A protein surface that mixes exposed hydrophobic groups with charged and polar ones poses a difficult problem: a binder must cover the former without stripping water from the latter and leaving them unpaired. The surface considered here belonged to the histone acetyltransferase GCN5 from Eurotiomycetidae, possibly a single domain of it, and the binder was an antibody Fv. All structures and binding outcomes were computational estimates, and none was measured.

Target sequence: MDELARAPRHGPHFNELRRFLNQIQNHKQAWTFLSPVNKDEVPDYYNVITSPMDLSAMEQRLGQDSYTAPKDLVANLTLIFSNCRPYNDATTVYAKCANKLEKYMWSLIKEIPEWFDLLEE

Starting Fv: VH: QVQLVQSGAEVKKPGSSVKVSCRASGGTFSKSSISWVRQAPGQGLEWMGGISISLDRTHYAQKFQGRVTITADASTSTAYMELSSLRSEDTAVYYCARKIDPEYDDDDKLITGFPYWGQGTLVTVSS VL: AIRMTQSPSSVSASVGDRVTITCRASQSIYPVLAWYQQKPGKAPKLLIYSASNLQSGVPSRFSGSGSGTDFTLTISSLQPEDFATYYCQQDLGQYYTFGPGTKVDIK

The predicted pose of the binder on its target:
């Protein structure tokens, strides 16, 4: 019953990943990353950034069970941060938010013993 | 500590170009972001564009696209703004303005805006 | 581009008055709004960054507040040296916009 009921809905780690993503989304520095970059306001962004990522896309992927392990979700968060820097220098609000949110992400991971292998990389 | 010193006033004829310099001291020029803002007599502040020096990337206000060129020379710590096809309505004071450098940013506060400004350069366009 | 408006365009007030200036953005920009003071013949001076943070050296009678698209600058007790024009500025991204300004005259 439980195995059959769970197979089409959600994969492993869903509840812990959902909680983790919610903590990231609720951080005061997350606001710039909540939705895709608006091409009309940043006209050349998608010429520079070929693998765009944002928190709404991650939420959608989580709901579709696209993350098979915590490392896959953290890789997408890291992609948000690394995408920010080629377009936005360190003086910009976007780069500053990325740095602060990345610090927060690692602070959360340090409190999750099951994820400590991510700290070694 | 951070200081911005601009080139002197200029008188130009319609149809010509002007190039204003902004020499920066203090901080780390190679990591800085410099914008150009103008102000016509009796008018408000108008952002023209800016340069990210570390990325060698410029951004221009749509109104000035095609007429303004912003550059930087790291060897002299100097930014430049060149405005072409001058008209009488381009008569203004032109300011350079600089963002806080990353090494001076406060981890607990999101420091934004332009804390550093040049003294301004009056450009007069008259026939 | 993000459009900025300010209200009022000008105000005449007495020393000691409370003065409130409003700024509105055409889209949500919270918290990235700055306020500047400019006196005639001088470069603008940053007063407030990130909507509510007082820049170093700025008197405590200045304060900022707001969220989303609507922001205010308040001078709690107007002083003679506060005669100036005040500008808001959105600082989101790398395309910036100033408001049209609000002139404050001391009676």
């Amino acid at each position: 019953m439980d195995e059959l009921a769970r197979a089409p809905r959600h994969g492993p780690h869903f509840n812990e990943l959902r909680r983790f993503l919610n903590q990231i989304q609720n951080h005061k520095q997350a606001w710039t990353f909540l939705s895709p970059v608006n091409k009309d306001e940043v006209p050349d962004y998608y010429n520079v950034i070929t693998s765009p990522m944002d928190l709404s896309a991650m939420e959608q992927r989580l709901g579709q069970d696209s993350y098979t392990a915590p490392k896959d979700l953290v890789a997408n968060l890291t992609l948000i941060f690394s995408n920010c820097r080629p377009y936005n220098d360190a003086t910009t609000v976007y780069a500053k938010c990325a740095n602060k949110l990345e610090k927060y992400m690692w602070s959360l991971i340090k409190e999750i013993p099951e994820w400590f292998d991510l700290l070694e990389e | 500590q951070v200081q911005l010193v601009q080139s002197g006033a200029e008188v130009k004829k319609p149809g010509s170009s002007v190039k204003v310099s902004c020499r920066a001291s203090g901080g780390t020029f190679s990591k800085s972001s410099i914008s150009w803002v103008r102000q016509a007599p009796g008018q408000g502040l108008e952002w023209m564009g800016g340069i990210s020096i570390s990325l060698d990337r410029t951004h221009y206000a749509q109104k000035f696209q095609g007429r303004v060129t912003i550059t930087a020379d790291a060897s002299t710590s100097t930014a430049y703004m060149e405005l072409s096809s001058l008209r009488s309505e381009d008569t203004a004071v032109y300011y350079c303005a600089r963002k806080i450098d990353p090494e001076y940013d406060d981890d607990d506060k999101l420091i934004t805006g332009f804390p550093y400004w040049g003294q301004g350069t009056l450009v007069t366009v008259s026939s | 581009a993000i459009r900025m408006t300010q209200s009022p365009s000008s105000v005449s007030a007495s020393v000691g008055d409370r003065v409130t200036i409003t700024c509105r953005a055409s889209q949500s920009i919270y918290p990235v709004l700055a306020w500047y003071q400019q006196k005639p013949g001088k470069a603008p001076k940053l007063l407030i960054y990130s909507a509510s943070n007082l820049q170093s050296g700025v008197p405590s009678r200045f304060s900022g507040s707001g969220s989303g698209t609507d922001f205010t600058l308040t001078i709690s007790s107007l002083q003679p040296e506060d005669f100036a024009t005040y500008y808001c500025q959105q600082d989101l991204g790398q395309y910036y916009t100033f408001g049209p300004g609000t002139k404050v005259d001391i009676k």

Residues are numbered sequentially along each chain, without an antibody numbering scheme. Binder residues carry the prefix VH or VL, and unprefixed residues belong to the target. Each trial was compared with the baseline, the best design up to that point.

## Trial 1: VL G93F

VL Gly93, in CDR-L3, only grazed Val93 and Tyr94. With G93F in place, predicted binding was much stronger than for the baseline.

The new ring lay against Val37, Val42 and Tyr94, and the residue's backbone hydrogen-bonded to Tyr94. Nearby, VL Leu92 left Trp31 and Tyr94, while VH Asp101 gained a salt bridge with Lys96. Phenylalanine probably covered a hydrophobic patch that glycine, lacking a side chain, had left open. The mutation entered the baseline.

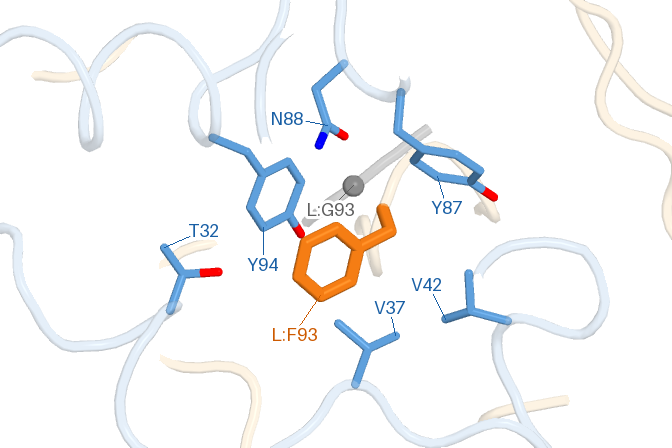
VL G93F near Val37, Val42 and Tyr94, with the old side chain in gray, the new one in orange and target residues in blue. Throughout, dashed lines are the polar contacts of just the one model drawn; the discussion ignores those that don't recur across predictions.

## Trial 2: VH L110E

VH Leu110, in CDR-H3, rested against Val93, Lys96 and Lys100. Our calculations indicated that L110E was roughly neutral toward complex formation.

Glutamate still touched Val93 and hydrogen-bonded to Gln29, but formed no salt bridge with either lysine. The polar contact may have offset the lost packing. Leucine was retained.

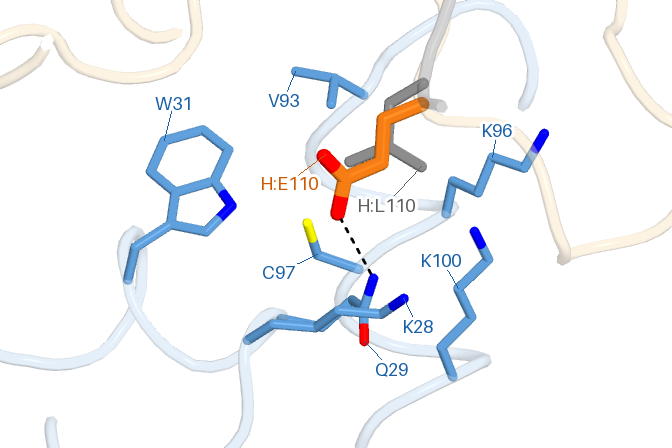
VH L110E with Gln29, Val93, Lys96 and Lys100.

## Trial 3: VL V32L/F93L

VL Val32, in CDR-L1, contacted Trp31, and VL Phe93 covered Val37, Val42 and Tyr94. When V32L/F93L was examined, predicted binding was greatly diminished.

Both leucines found hydrophobic partners: VL Leu32 reached Trp31, Val93 and Tyr94, and VL Leu93 added Tyr87 to the ring's former neighbors. However, the backbone hydrogen bonds from VL positions 91 and 93 to Tyr94 disappeared. Altered side-chain shapes may have displaced CDR-L3, though neither mutation could be blamed alone. The pair was discarded.

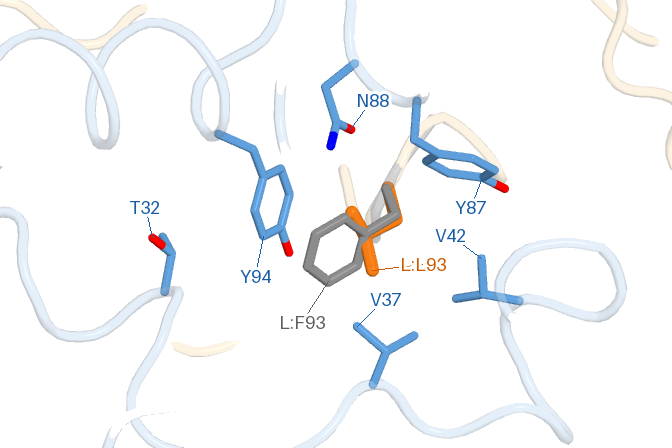
VL F93L among Val37, Val42, Tyr87 and Tyr94.

## Trial 4: VH R57F/K99Q

VH Arg57, in CDR-H2, lay against Val48 and Tyr87, while VH Lys99, in CDR-H3, touched Thr91. As modeled, R57F/K99Q appeared to impair binding severely.

VH Phe57 kept only Tyr87. VH Gln99 hydrogen-bonded to Thr91, but VH Ser33 lost its own bond to that residue, and the salt bridge from VH Asp101 to Lys96 broke. These losses plausibly outweighed the new bond, and the baseline stood.

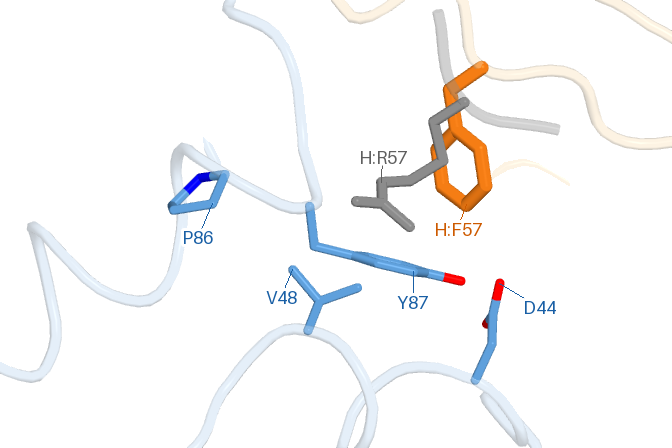
VH R57F beside Asp44, Val48 and Tyr87.

## Trial 5: VL F93R

This trial changed only VL Phe93, the ring against Val37, Val42 and Tyr94. In terms of predicted binding, F93R made the Fv inferior to the baseline.

Arginine reached the same residues as well as Tyr87, and hydrogen-bonded to the side chain and backbone of Thr32. Yet the backbone bond to Tyr94 was lost, as was the bond from VL Gln94 to Asn88. A flexible, charged chain probably suited this hydrophobic patch less well than a rigid ring, despite its added hydrogen bonds. Phenylalanine stayed.

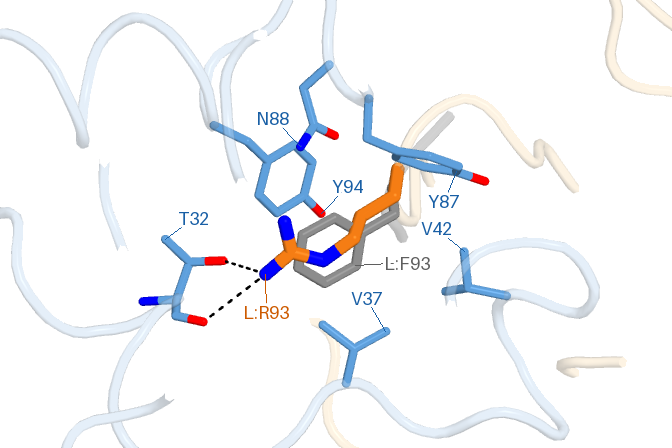
VL F93R with Thr32, Val37, Val42 and Tyr94.

## Trial 6: VH S33E with VL F93I/Y95N

VH Ser33, in CDR-H1, hydrogen-bonded to Thr91, and VL Phe93 occupied its hydrophobic patch. VL Tyr95, in CDR-L3, lay along Val42, Pro43 and Asp44, hydrogen-bonding to the last. With these mutations in place, predicted binding was far weaker.

The complex could not be modeled reliably, so no new contacts could be assigned. Removing two aromatic rings while adding a charge beside Thr91 may have cost too much together. None of the changes was kept.

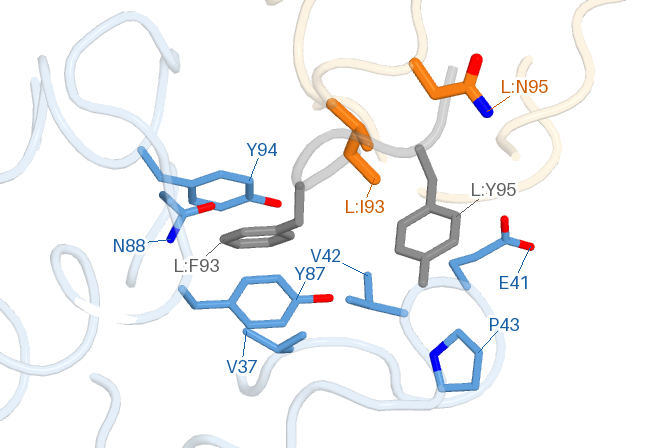
VL F93I/Y95N near Val37, Val42, Pro43 and Tyr94.

## Trial 7: VH D106E

VH Asp106, in CDR-H3, made only marginal contact with Lys100. Our calculations indicated that D106E disfavored complex formation.

Glutamate was just as peripheral. VH Leu110 shifted from Lys100 to Cys97, and VH Thr112 left Val93, hinting at a change in the loop, but the mutated residue's own contacts did not explain the result. Aspartate was retained.

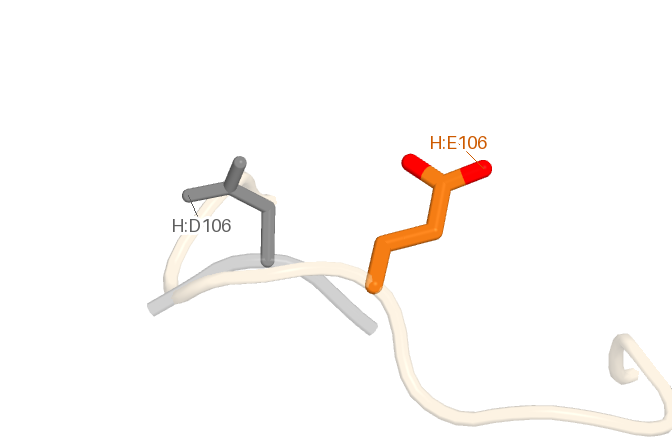
VH D106E, with no target residue near enough to be drawn.

## Trial 8: VH R57Y with VL L92I

VH Arg57 contacted Val48 and Tyr87, and VL Leu92, in CDR-L3, contacted Glu41 and Val42. When the two mutations were examined together, predicted binding was enhanced.

VH Tyr57 preserved both contacts and added packing and a hydrogen bond with Asp44. VL Ile92 touched the target only lightly, but its neighbor VL Phe93 gained Tyr87 and Asn88. Tyrosine's hydroxyl offered Asp44 a partner that phenylalanine in trial 4 could not, although the benefit might also have come from an adjustment of CDR-L3. Both mutations joined the baseline.

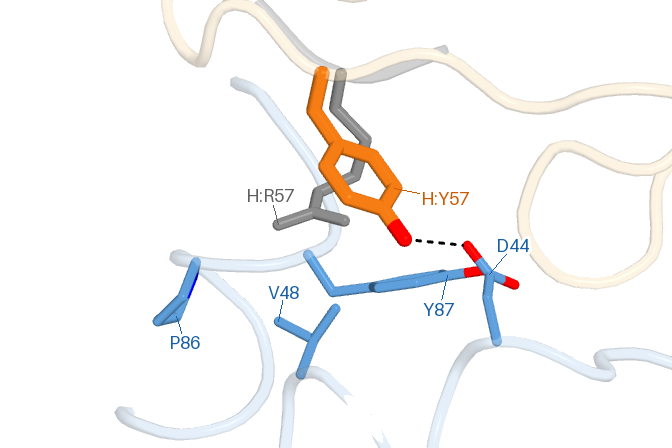
VH R57Y with Asp44, Val48 and Tyr87.

## Trial 9: VH K99L with VL Y30F/D91E

VH Lys99 touched Thr91, VL Tyr30 in CDR-L1 brushed Trp31, and the backbone of VL Asp91 in CDR-L3 hydrogen-bonded to Tyr94. In the model, this combination appeared to enhance binding.

VL Phe30 settled against Trp31, Thr32 and Tyr94, while VL Glu91 both packed against Tyr94 and hydrogen-bonded to it through its side chain. VH Leu99 scarcely reached Thr91, and VH Ser33 lost its bond there. Closer coverage of the target's aromatic residues was a plausible source of the gain, but no mutation was isolated. All three were carried forward.

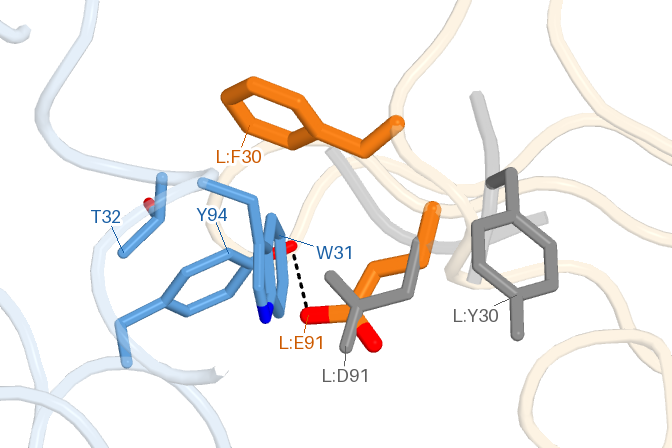
VL Y30F/D91E beside Trp31, Thr32 and Tyr94.

## Trial 10: VH L110N with VL V32G

VH Leu110 lay against Val93, Lys96 and Lys100, and VL Val32 against Trp31. In terms of predicted binding, the double mutant was far inferior to the baseline.

No dependable pose emerged. Since VH position 110 had tolerated glutamate, suspicion fell partly on the glycine, which removed the side chain facing Trp31 and could have loosened CDR-L1. Asparagine was not tested alone, however. The baseline was unchanged.

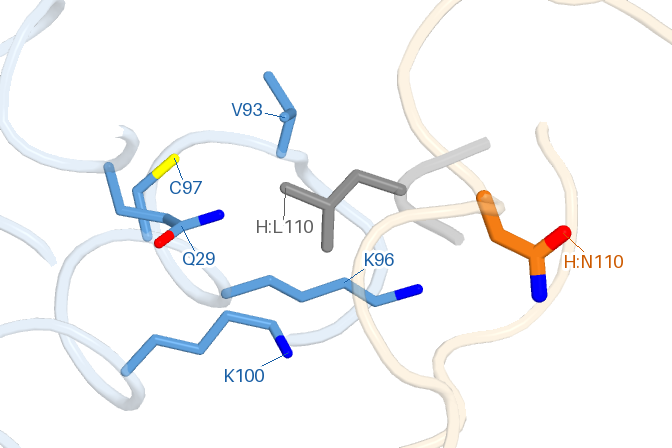
VH L110N near Val93, Lys96 and Lys100, with the variant superimposed on the baseline pose.

## Trial 11: VH Y57R with VL F30P/Q94P

VH Tyr57 engaged Asp44 and Val48, and VL Phe30 covered Trp31, Thr32 and Tyr94. VL Gln94, in CDR-L3, touched Thr92 and hydrogen-bonded to Asn88 and the backbone of Tyr87. With these mutations in place, predicted binding was much weaker.

VH Arg57 formed a salt bridge with Asp44 and touched Tyr87, but VL Pro30 kept only Trp31, and VL Pro94 contacted only Val42. Proline could replace neither an aromatic face nor glutamine's hydrogen bonds, and may have distorted both loops. The variant was set aside.

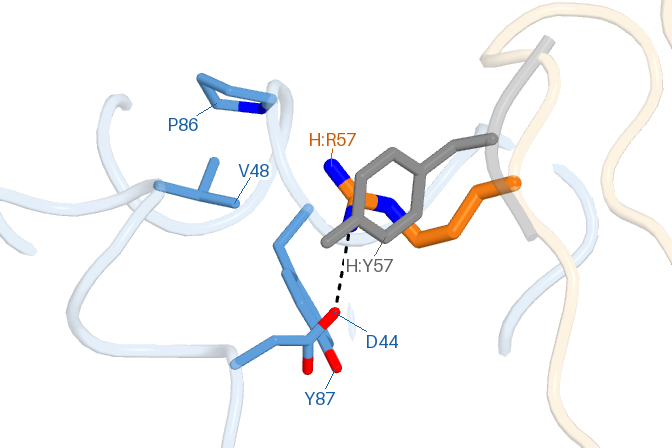
VH Y57R beside Asp44, Val48 and Tyr87.

## Trial 12: VH E103D

VH Glu103, in CDR-H3, had no persistent contact with the target. Our calculations indicated that E103D was essentially neutral toward complex formation.

Aspartate only skimmed Lys96. Shortening a side chain outside the interface while preserving its charge presumably changed little. Glutamate remained.

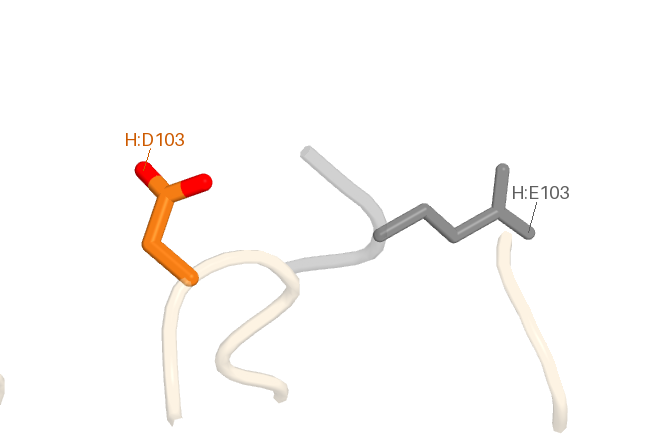
VH E103D, with the baseline binder superimposed on the new pose and no target residue near enough to be drawn.

## Trial 13: VL V32A/F93R/Q94M

VL Val32 contacted Trp31, VL Phe93 covered Val37, Val42 and Tyr94, and VL Gln94 bonded to Tyr87 and Asn88. When V32A/F93R/Q94M was examined, predicted binding was sharply diminished.

VL Ala32 hardly reached Trp31, and VL Phe30 lost Trp31 and Thr32. VL Arg93 again bonded to Thr32 at the expense of the backbone bond to Tyr94. VL Met94 lay against Tyr87, Asn88 and Asp89 without hydrogen-bonding. The other changes probably compounded the penalty already seen for arginine, and none was adopted.

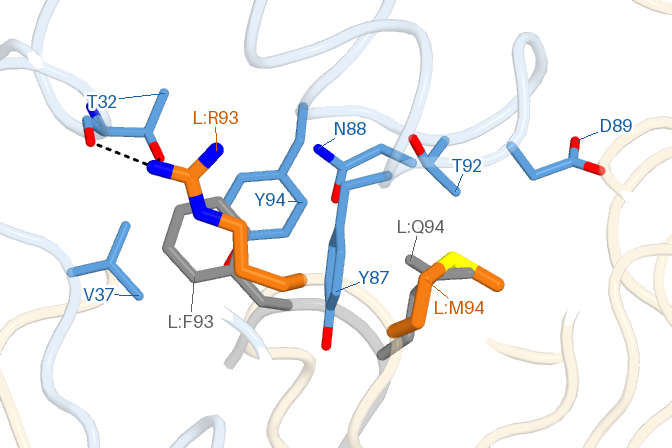
VL F93R/Q94M with Thr32, Tyr87, Asn88 and Tyr94.

## Trial 14: VH S33R with VL E91L/I92Y

VH Ser33 was now barely in reach of Thr91, VL Glu91 bonded to Tyr94, and VL Ile92 rested on Glu41 and Val42. As modeled, the three mutations appeared to impair binding greatly.

VH Arg33 touched Thr92, and VL Tyr92 added a hydrogen bond to the backbone of Asn38. VL Leu91 held Tyr94 only through its own backbone, while VL Phe30 lost Trp31 and Thr32. The bulkier residues may have shifted the Fv, trading central contacts for peripheral ones. The baseline was kept.

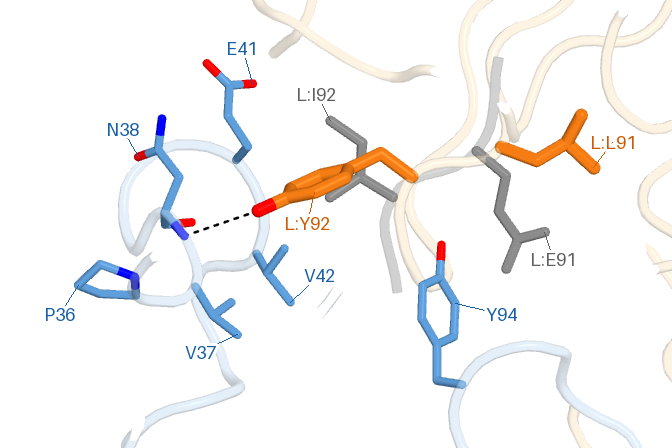
VL E91L/I92Y near Asn38, Glu41, Val42 and Tyr94.

## Trial 15: VH L110I with VL F30Y/Y95M

VH Leu110 contacted Val93, Lys96 and Lys100, VL Phe30 covered Trp31, Thr32 and Tyr94, and VL Tyr95 spanned Val42 to Asp44. In terms of predicted binding, this variant was far inferior to the baseline.

VH Ile110 preserved leucine's contacts and added Cys97. By contrast, VL Tyr30 again only brushed Trp31, and VL Met95 lost tyrosine's packing and its Asp44 bond, merely grazing Glu41. The VL changes were therefore the likelier cause. The variant was discarded.

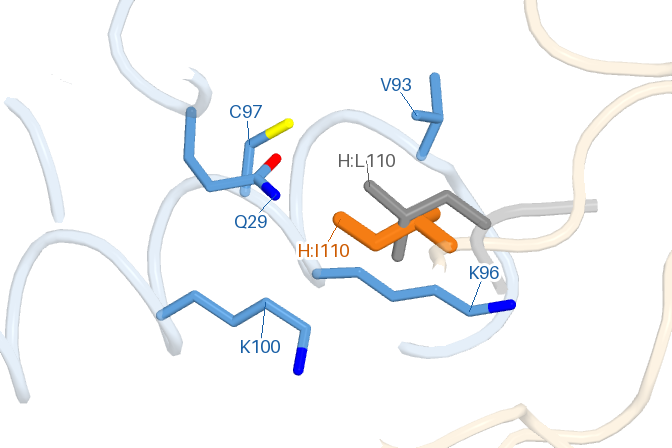
VH L110I with Val93, Lys96, Cys97 and Lys100.

## The resulting design

The best design was that of trial 9, carrying VH R57Y/K99L and VL Y30F/D91E/L92I/G93F. Its interface was modeled with confidence, and its predicted binding was far stronger than that of the starting Fv.

Final Fv: VH: QVQLVQSGAEVKKPGSSVKVSCRASGGTFSKSSISWVRQAPGQGLEWMGGISISLDYTHYAQKFQGRVTITADASTSTAYMELSSLRSEDTAVYYCARLIDPEYDDDDKLITGFPYWGQGTLVTVSS VL: AIRMTQSPSSVSASVGDRVTITCRASQSIFPVLAWYQQKPGKAPKLLIYSASNLQSGVPSRFSGSGSGTDFTLTISSLQPEDFATYYCQQEIFQYYTFGPGTKVDIK

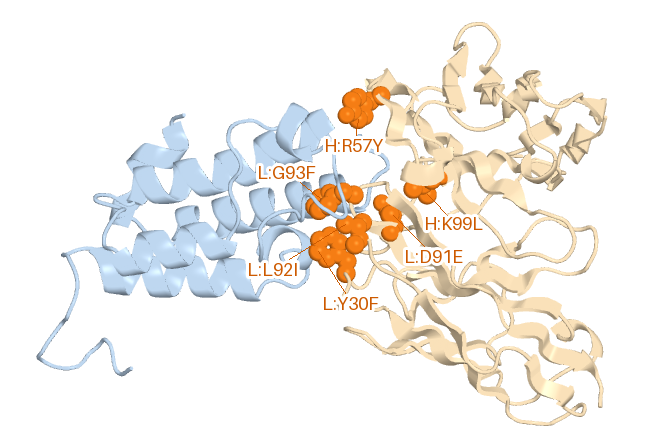
The whole final complex, with the target in pale blue, the binder in pale orange and side chains that differ from the start as orange spheres.

## What the target wanted

The predictions most clearly favored phenylalanine at VL position 93, over the hydrophobic patch of Val37, Val42 and Tyr94. It outperformed glycine and arginine in direct comparisons. Around it, they favored VL Phe30 and VL Val32 against Trp31, a hydrogen-bonding VL Glu91 at Tyr94, and the amide of VL Gln94 at Tyr87 and Asn88. Tyrosines at VH position 57 and VL position 95 combined packing with hydrogen bonds to Asp44. These further preferences rested on combined mutations and were less certain.

At the basic edge of the site, the final model paired VH Asp101 with Lys96, and VH Asp108 with Lys28 and Lys100. VH position 110 tolerated leucine or glutamate, and VH position 103 either acid, but lengthening VH Asp106 was disfavored.

The predictions argued against replacing the interfacial aromatic rings, and against combinations that resized VL Val32, put prolines in the contacting VL loops or placed large charged residues at VH position 33. Added hydrogen bonds and salt bridges did not rescue variants that disturbed the packing and bonding around Trp31 and Tyr94.